# Recognition of a malonate decarboxylase acyl carrier protein by an antibody Fv

The target is the acyl carrier protein of a bacterial malonate decarboxylase.

Target sequence: MTKRGYVGVVASGDLEILVEPSPNDIAQVTIRTQTEGFGPIWQAIFDRFFQDNNIAAQIQINDFGATPGVVNLRLAQVVEVID

Starting Fv: VH: QVQLVQSGAEVKKPGASVKVSCKAFGYTFTDYYMHWVRQAPGQGLEWVGWIDLKSGQTRYAQKFQGRVTMTRDTSISTAYMELSRLRSDDTAVYYCARAESPDLPPAFGYWGQGTMVTVSS VL: DIQMTQSPSSVSASVGDRVTIACQASQSIEDFLNWYQQRPGKAPQLLIYKASSLGSGVPSRFSGSGSGTDFTLTINSLQPEDFATYYCQQIYEYPYTFGGGTKLEIK

The site combines loops around Ser12, Thr35 and Gly65 with helical segments bearing Ile41, Trp42, Pro68 and Asn72. Target residues carry no prefix, while H: and L: mark the binder's heavy and light chains, each numbered sequentially. All structures and binding effects here are computational predictions, not experimental measurements. Each mutant is built on and compared with the working design, the best so far.

## 1. H:D31L, L:E30I and L:F32M

In the starting Fv, H:Asp31 grazes Thr35, L:Glu30 hydrogen-bonds to Asn72, and L:Phe32 rests against Pro68. With all three replaced, the modelled interface deteriorates sharply, and the starting Fv is kept. No reliable binding geometry emerges. Isoleucine cannot reproduce the side-chain hydrogen bond and methionine lacks a flat ring, so either loss may contribute.

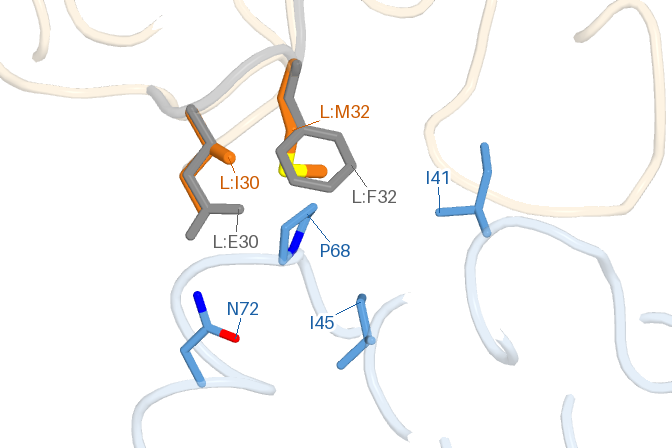
L:F32M and L:E30I are overlaid on the earlier pose near Ile41, Pro68 and Asn72, with old side chains gray, new ones orange and target residues blue. Only one of the repeated predictions is pictured each time, with dashes for its possible hydrogen bonds; the text counts only contacts that most of the models share.

## 2. H:P105G and L:Y94L

H:Pro105, in CDR-H3, lies against Ile41 and Pro68. L:Tyr94, in CDR-L3, contacts Gly13 and Thr67 and hydrogen-bonds to the Gly65 backbone. The modelled interaction gets much stronger, and this mutant becomes the working design.

H:Gly105 pairs its backbone with that of Gly37, while L:Leu94 keeps the Thr67 contact. H:Trp50 now engages Ser12 and Gly13, H:Asp103 shifts from Ile41 to Pro40, and L:Tyr92 loses its backbone bond to Thr67. Unlike proline, glycine has an amide hydrogen and no side chain, which plausibly lets CDR-H3 settle against the target loop, although either mutation could supply the gain.

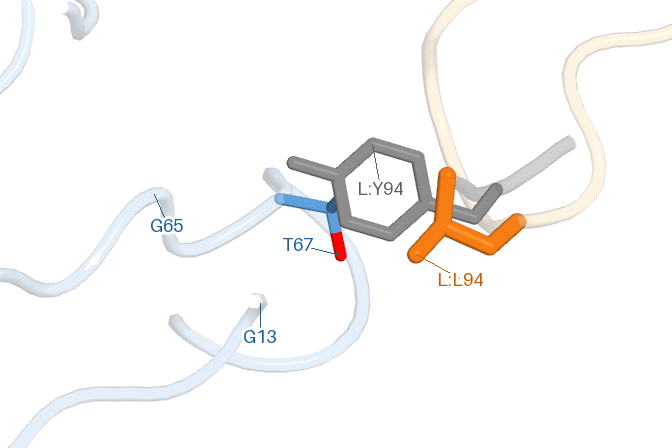
L:Y94L is shown with Gly13, Gly65 and Thr67.

## 3. H:Y33F, H:P102E and L:Y96F

H:Tyr33, in CDR-H1, contacts Thr35, Glu36 and Gly65 and hydrogen-bonds to the backbones of Phe64 and Gly65. H:Pro102 shares a backbone bond with Gly37, and L:Tyr96 touches Thr67. The modelled interface improves, so all three mutations are carried forward.

Both phenylalanines preserve the packing, though the bonds to Phe64 and Gly65 disappear. H:Glu102 retains the Gly37 bond and adds contact with Glu36, while H:Gln57 gains a bond to the Ser12 backbone. Since glutamates repel one another, any benefit at H:102 probably comes from packing or backbone freedom.

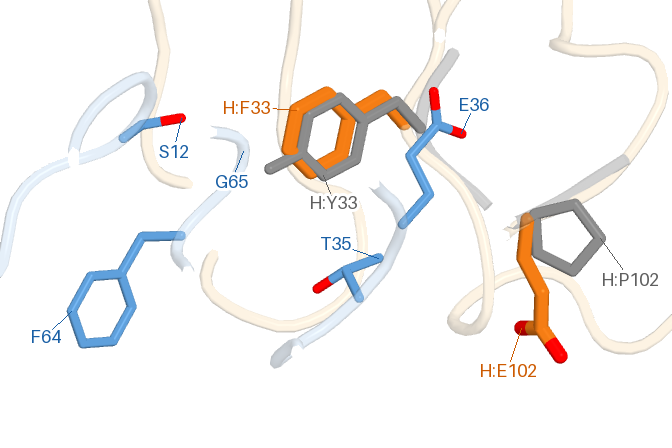
H:Y33F and H:P102E appear with Thr35, Glu36, Phe64 and Gly65.

## 4. H:Q57F, H:R59Y and H:G105Y

H:Gln57 and H:Arg59, in CDR-H2, hydrogen-bond to the Ser12 backbone, and H:Gly105 bonds to Gly37. Their replacement is predicted to be severely damaging, and the Fv cannot be placed with confidence. Aromatic rings may be poor substitutes for the flexible donors at Ser12, and tyrosine may crowd the approach to Gly37.

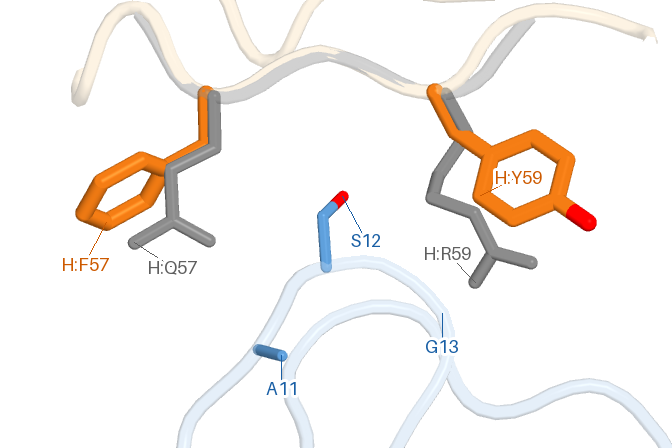
H:Q57F and H:R59Y are overlaid on the earlier pose beside Ala11, Ser12 and Gly13.

## 5. H:F33L and L:F32Y

H:Phe33 spans Thr35, Glu36 and Gly65, while L:Phe32 now sits among Phe38, Trp42 and Pro68. The modelled interaction gets much weaker. L:Tyr32 keeps the same partners, but H:Leu33 holds only Glu36. The likelier cause is thus at H:33, where a branched side chain apparently cannot cover the surface that a ring does.

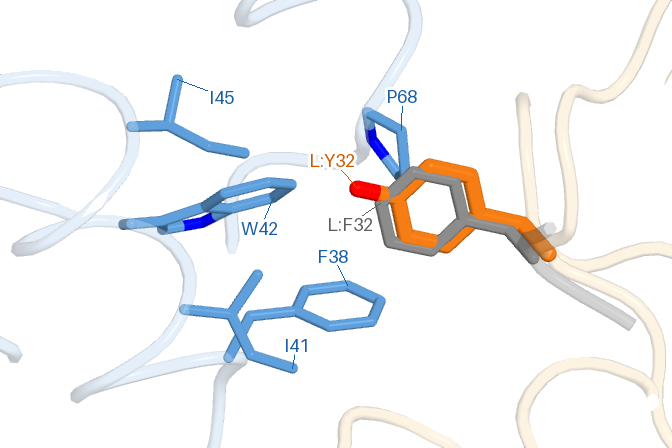
L:F32Y is shown among Phe38, Trp42 and Pro68.

## 6. H:E102P and H:L104G

H:Glu102 and H:Leu104 both bond to Gly37 through the main chain, and the glutamate also touches Glu36. Here the modelled interface deteriorates. The Gly37 bonds survive, but the Glu36 contact goes, and L:Phe32 trades Trp42 for Ile41 and Ile45. A new salt bridge between L:Glu30 and Arg48 does not compensate. Proline and glycine may alter the preferred shape of CDR-H3.

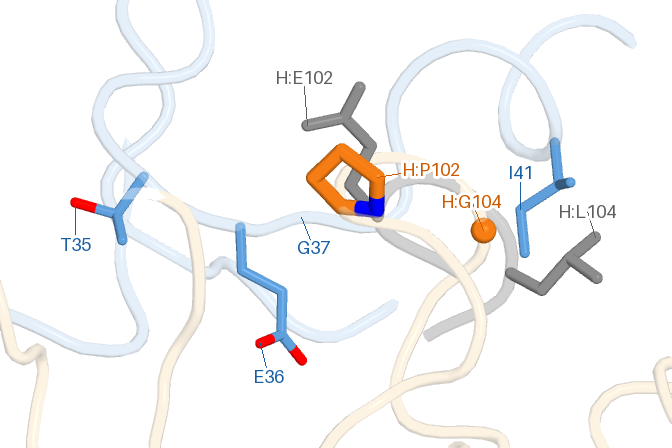
H:E102P and H:L104G appear near Glu36, Gly37 and Ile41.

## 7. H:D103S and L:F32Y

H:Asp103 leans on Pro40, and L:Phe32 on Phe38, Trp42 and Pro68. The pair of mutations is predicted to be tolerated, with essentially no change, and the working design stays. H:Ser103 only skims Gly37 through Pro40, while L:Tyr32 preserves the ring's contacts. This tolerance supports the inference that H:F33L causes the loss in mutant 5.

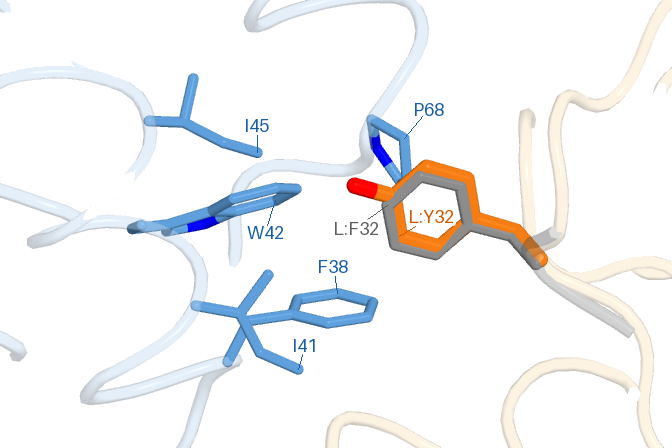
L:F32Y is drawn with Phe38, Ile41, Trp42, Ile45 and Pro68.

## 8. H:W50H and H:D52N

In CDR-H2, H:Trp50 hydrogen-bonds to Ser12 and covers Gly13, while H:Asp52 bonds to and lies against Thr35. A much weaker modelled interaction results. Histidine keeps the Ser12 bond but misses Gly13, and asparagine scarcely reaches Thr35. H:Gln57 loses its Ser12 bond and L:Leu94 its Thr67 contact. New bonds from H:Asp31 and H:His35 to Glu36 apparently cannot offset this loosening.

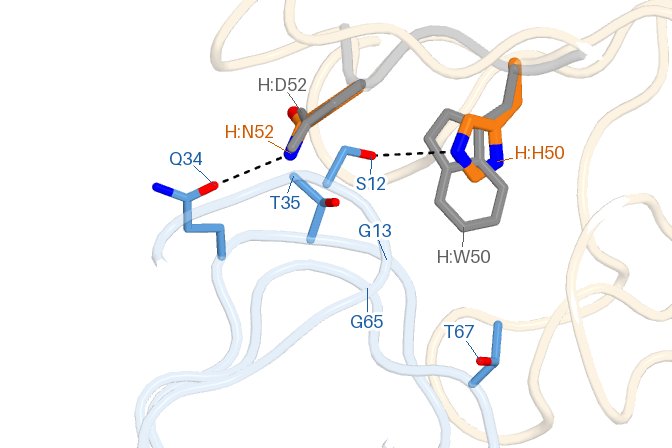
H:W50H and H:D52N are shown with Ser12, Gly13, Gln34 and Thr35.

## 9. H:Y32H, H:W50S, L:F32P and L:I91M

H:Tyr32 brushes Thr35 and Glu36, H:Trp50 holds Ser12 and Gly13, and L:Phe32 and L:Ile91 both contact Phe38. The modelled interface deteriorates greatly, leaving no dependable pose. Removing large rings from both chains probably strips away too much packing, and proline may distort CDR-L1, but the effects cannot be separated.

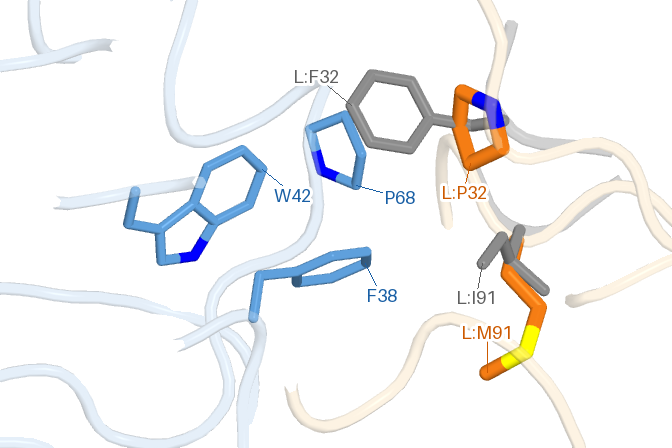
L:F32P and L:I91M are overlaid on the earlier pose with Phe38, Trp42 and Pro68.

## 10. H:E100K, H:L104S, H:G109A and L:K50Q

H:Glu100 and H:Gly109, in CDR-H3, make no persistent target contact. H:Leu104 bonds to Gly37 through its backbone, and L:Lys50, in CDR-L2, touches Ile41. The combination is predicted to be advantageous and becomes the working design.

H:Ser104 and L:Gln50 keep their predecessors' contacts, and H:Lys100 and H:Ala109 gain none, so contacts do not explain the result. Changes in loop conformation or charge distribution are possibilities.

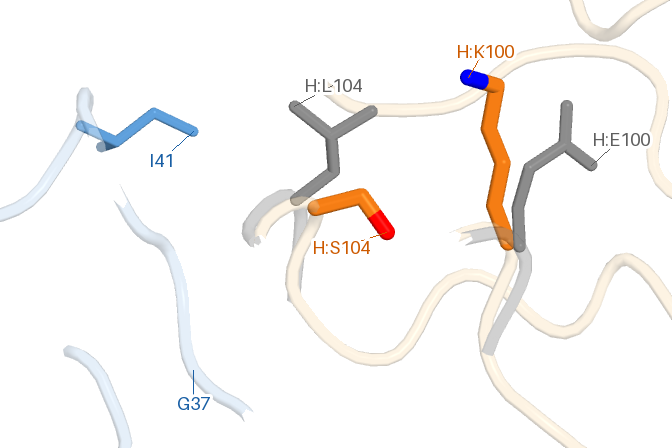
H:L104S and H:E100K are drawn with Gly37 and Ile41.

## 11. H:T30N and H:P106D

H:Thr30 lies just within reach of Thr35, and H:Pro106 sits against Phe38. With these mutations the modelled interaction gets far weaker. H:Asn30 has no stable contact, and H:Asp106 meets Phe38 and Ile41. H:Phe33 releases Glu36 and H:Asp52 loses its packing against Thr35, although L:Glu30 and L:Asp31 gain salt bridges to Arg48. The likely cost lies in exchanging a rigid, nonpolar ring for a charge beside hydrophobic residues.

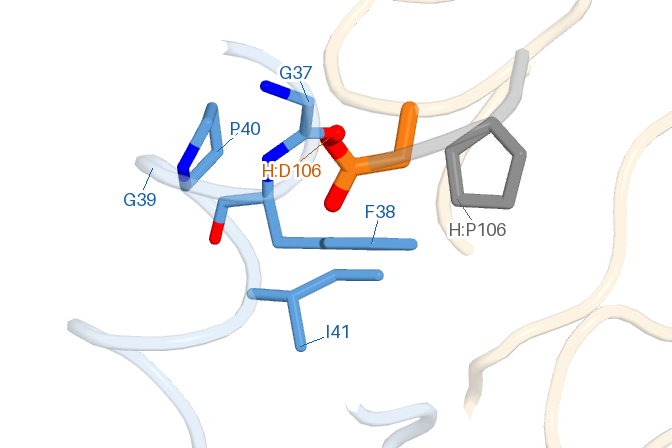
H:P106D is shown near Phe38 and Ile41, with the old binder overlaid on the new pose.

## 12. H:S55Y and H:Q57I

H:Ser55 makes marginal contact with Gln34, and H:Gln57 bonds to the Ser12 backbone. The mutations are predicted to be highly damaging. H:Tyr55 gains packing against Gln34, but H:Ile57 only grazes Ser12. Loss of the polar group at H:57 would fit mutant 4 too, though the bulky tyrosine may share responsibility.

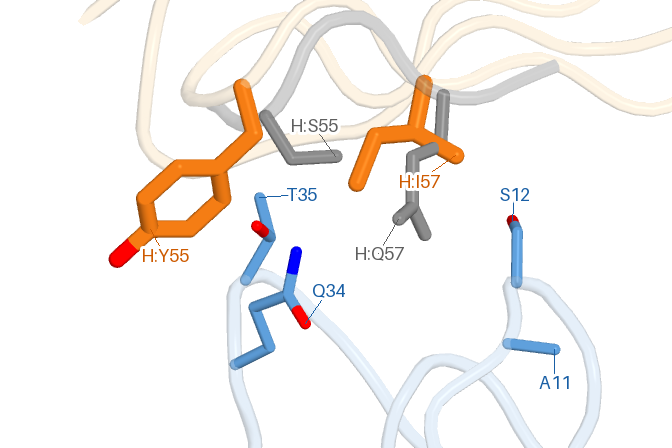
H:Q57I and H:S55Y appear beside Ala11, Ser12, Gln34 and Thr35.

## 13. H:W50D and L:Y92Q

H:Trp50 engages Ser12 and Gly13. L:Tyr92, in CDR-L3, lies over Pro68 and Gly69 and hydrogen-bonds to Asn72 and, through the backbone, to Gly69. The modelled interface deteriorates steeply, and no new contacts can be assigned reliably. Small polar side chains probably cannot replace rings that cover the exposed main chain at these glycines.

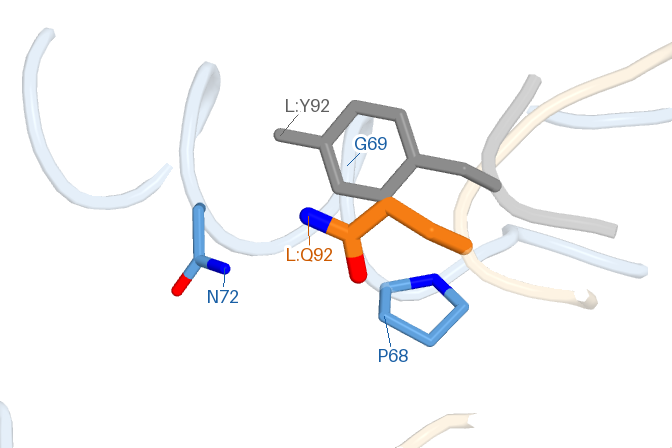
L:Y92Q is shown with Pro68, Gly69 and Asn72.

## 14. H:Y32F and L:L94D

H:Tyr32 lightly contacts Thr35 and Glu36, while L:Leu94 rests on Thr67. The modelled interaction gets weaker. H:Phe32 behaves like the tyrosine, but L:Asp94 hardly reaches Thr67. H:Trp50 exchanges its Ser12 bond and Gly13 contact for packing against Ser12, and H:Lys54 loses its Gln34 bond. The new charge at L:94 is the likelier cause, perhaps by unsettling CDR-H2.

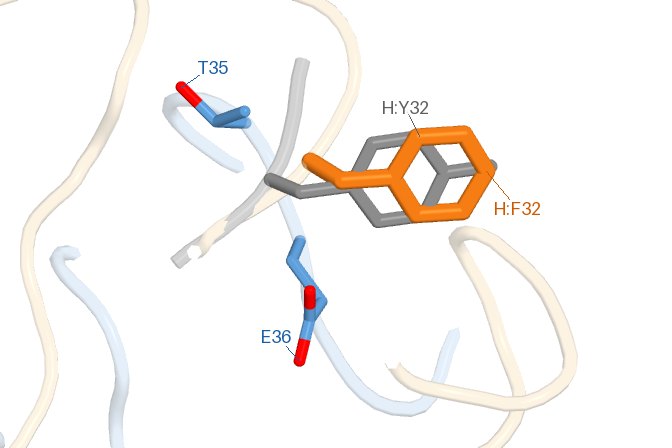
H:Y32F appears beside Thr35 and Glu36.

## 15. H:S55E, H:G105Q and L:Y92H

H:Ser55 skims Gln34, H:Gly105 pairs with Gly37, and L:Tyr92 holds Pro68, Gly69 and Asn72. This set is predicted to be very damaging, and it yields no trustworthy pose. Glutamine may obstruct the close approach of CDR-H3, and histidine may be too short to reach Asn72.

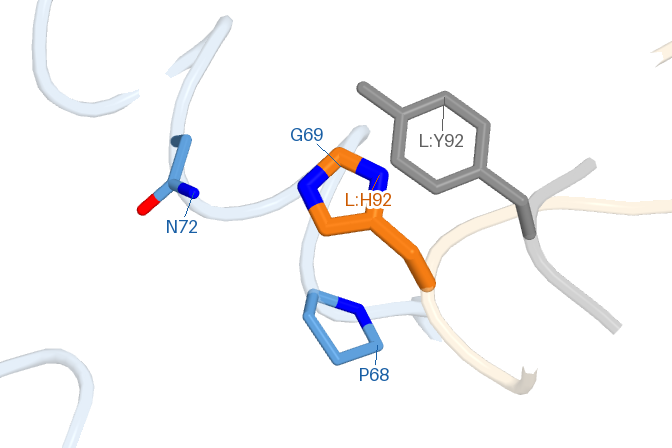
L:Y92H is drawn with Pro68, Gly69 and Asn72.

## 16. H:E102P, H:G105P, L:Q50K and L:E93D

H:Glu102 and H:Gly105 bond to Gly37, L:Gln50 contacts Ile41, and L:Glu93 brushes Thr67. Three of the mutations restore starting residues. The modelled interaction becomes far weaker.

H:Pro105 meets Phe38 and Ile41 but loses the Gly37 bond, while H:Pro102 keeps its bond and loses contact with Glu36. L:Lys50 no longer holds Ile41, and L:Asp93 stays peripheral. Together with mutant 2, this suggests that backbone pairing at H:105 is worth more than proline packing.

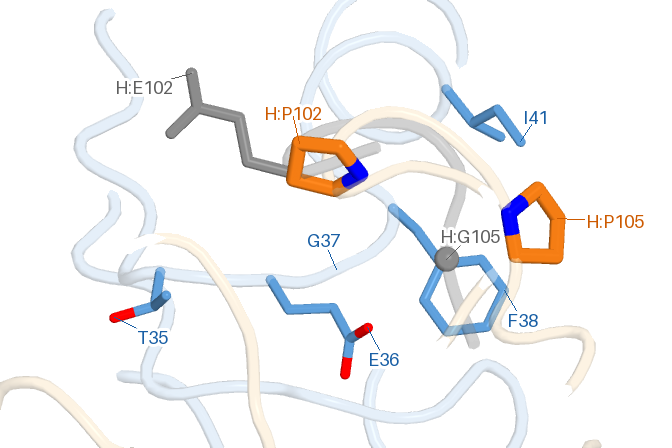
H:E102P and H:G105P are shown with Glu36, Gly37, Phe38 and Ile41.

## 17. H:K54S, H:A99H and L:Y92L

H:Lys54 lies along Gln34 and Thr35 and bonds to the Gln34 backbone. H:Ala99 grazes Glu36, and L:Tyr92 covers Pro68 and Gly69 while bonding to Asn72. The modelled interface deteriorates severely, with no well-defined pose. Serine lacks lysine's reach, histidine adds bulk and leucine has no hydroxyl, and any of these could contribute.

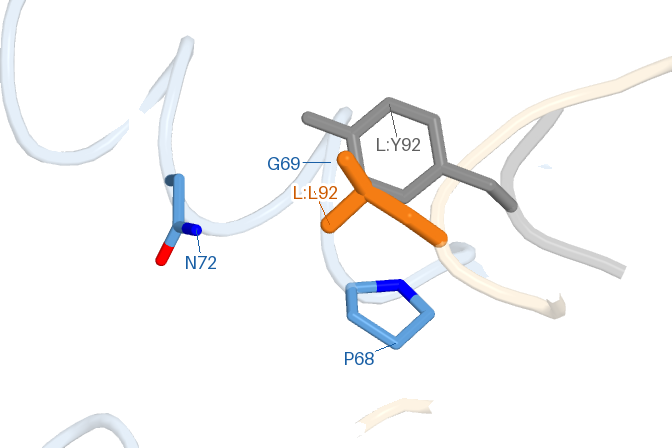
L:Y92L appears with Pro68, Gly69 and Asn72.

## What the target favors

The best design is mutant 10, whose modelled interaction is much stronger than that of the starting Fv and whose interface is confidently predicted. It carries H:Y33F, H:E100K, H:P102E, H:L104S, H:P105G, H:G109A, L:K50Q, L:Y94L and L:Y96F.

Final Fv: VH: QVQLVQSGAEVKKPGASVKVSCKAFGYTFTDYFMHWVRQAPGQGLEWVGWIDLKSGQTRYAQKFQGRVTMTRDTSISTAYMELSRLRSDDTAVYYCARAKSEDSGPAFAYWGQGTMVTVSS VL: DIQMTQSPSSVSASVGDRVTIACQASQSIEDFLNWYQQRPGKAPQLLIYQASSLGSGVPSRFSGSGSGTDFTLTINSLQPEDFATYYCQQIYELPFTFGGGTKLEIK

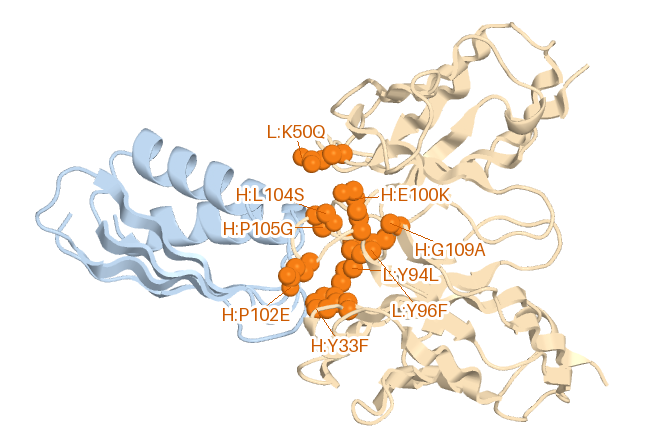
The final complex has the target in pale blue and the binder in pale orange, with side chains that differ from the start as orange spheres.

Every mutant combines mutations, so preferences at single positions remain inferences. The predictions favor a CDR-H3 whose backbone meets Gly37 at H:102, H:104 and H:105, with glutamate, serine and glycine the best combination tried. Around it they favor aromatic rings: H:Phe33 over Thr35, Glu36 and Gly65, H:Trp50 at Ser12 and Gly13, L:Tyr92 at Pro68, Gly69 and Asn72, and phenylalanine or tyrosine at L:32 against Phe38, Trp42 and Pro68.

Nonpolar side chains suit Phe38 (H:Pro106 and L:Ile91) and Thr67 (L:Leu94 and L:Phe96). Hydrogen-bonding side chains suit Gln34 and Thr35 (H:Asp52 and H:Lys54) and the Ser12 backbone (H:Gln57 and H:Arg59).

The predictions disfavor shrinking the central rings, placing proline or a bulky residue at H:105, making H:57 hydrophobic, and putting aspartate at H:106 or L:94. Added salt bridges to Arg48 do not appear to repay the loss of close packing and backbone hydrogen bonds.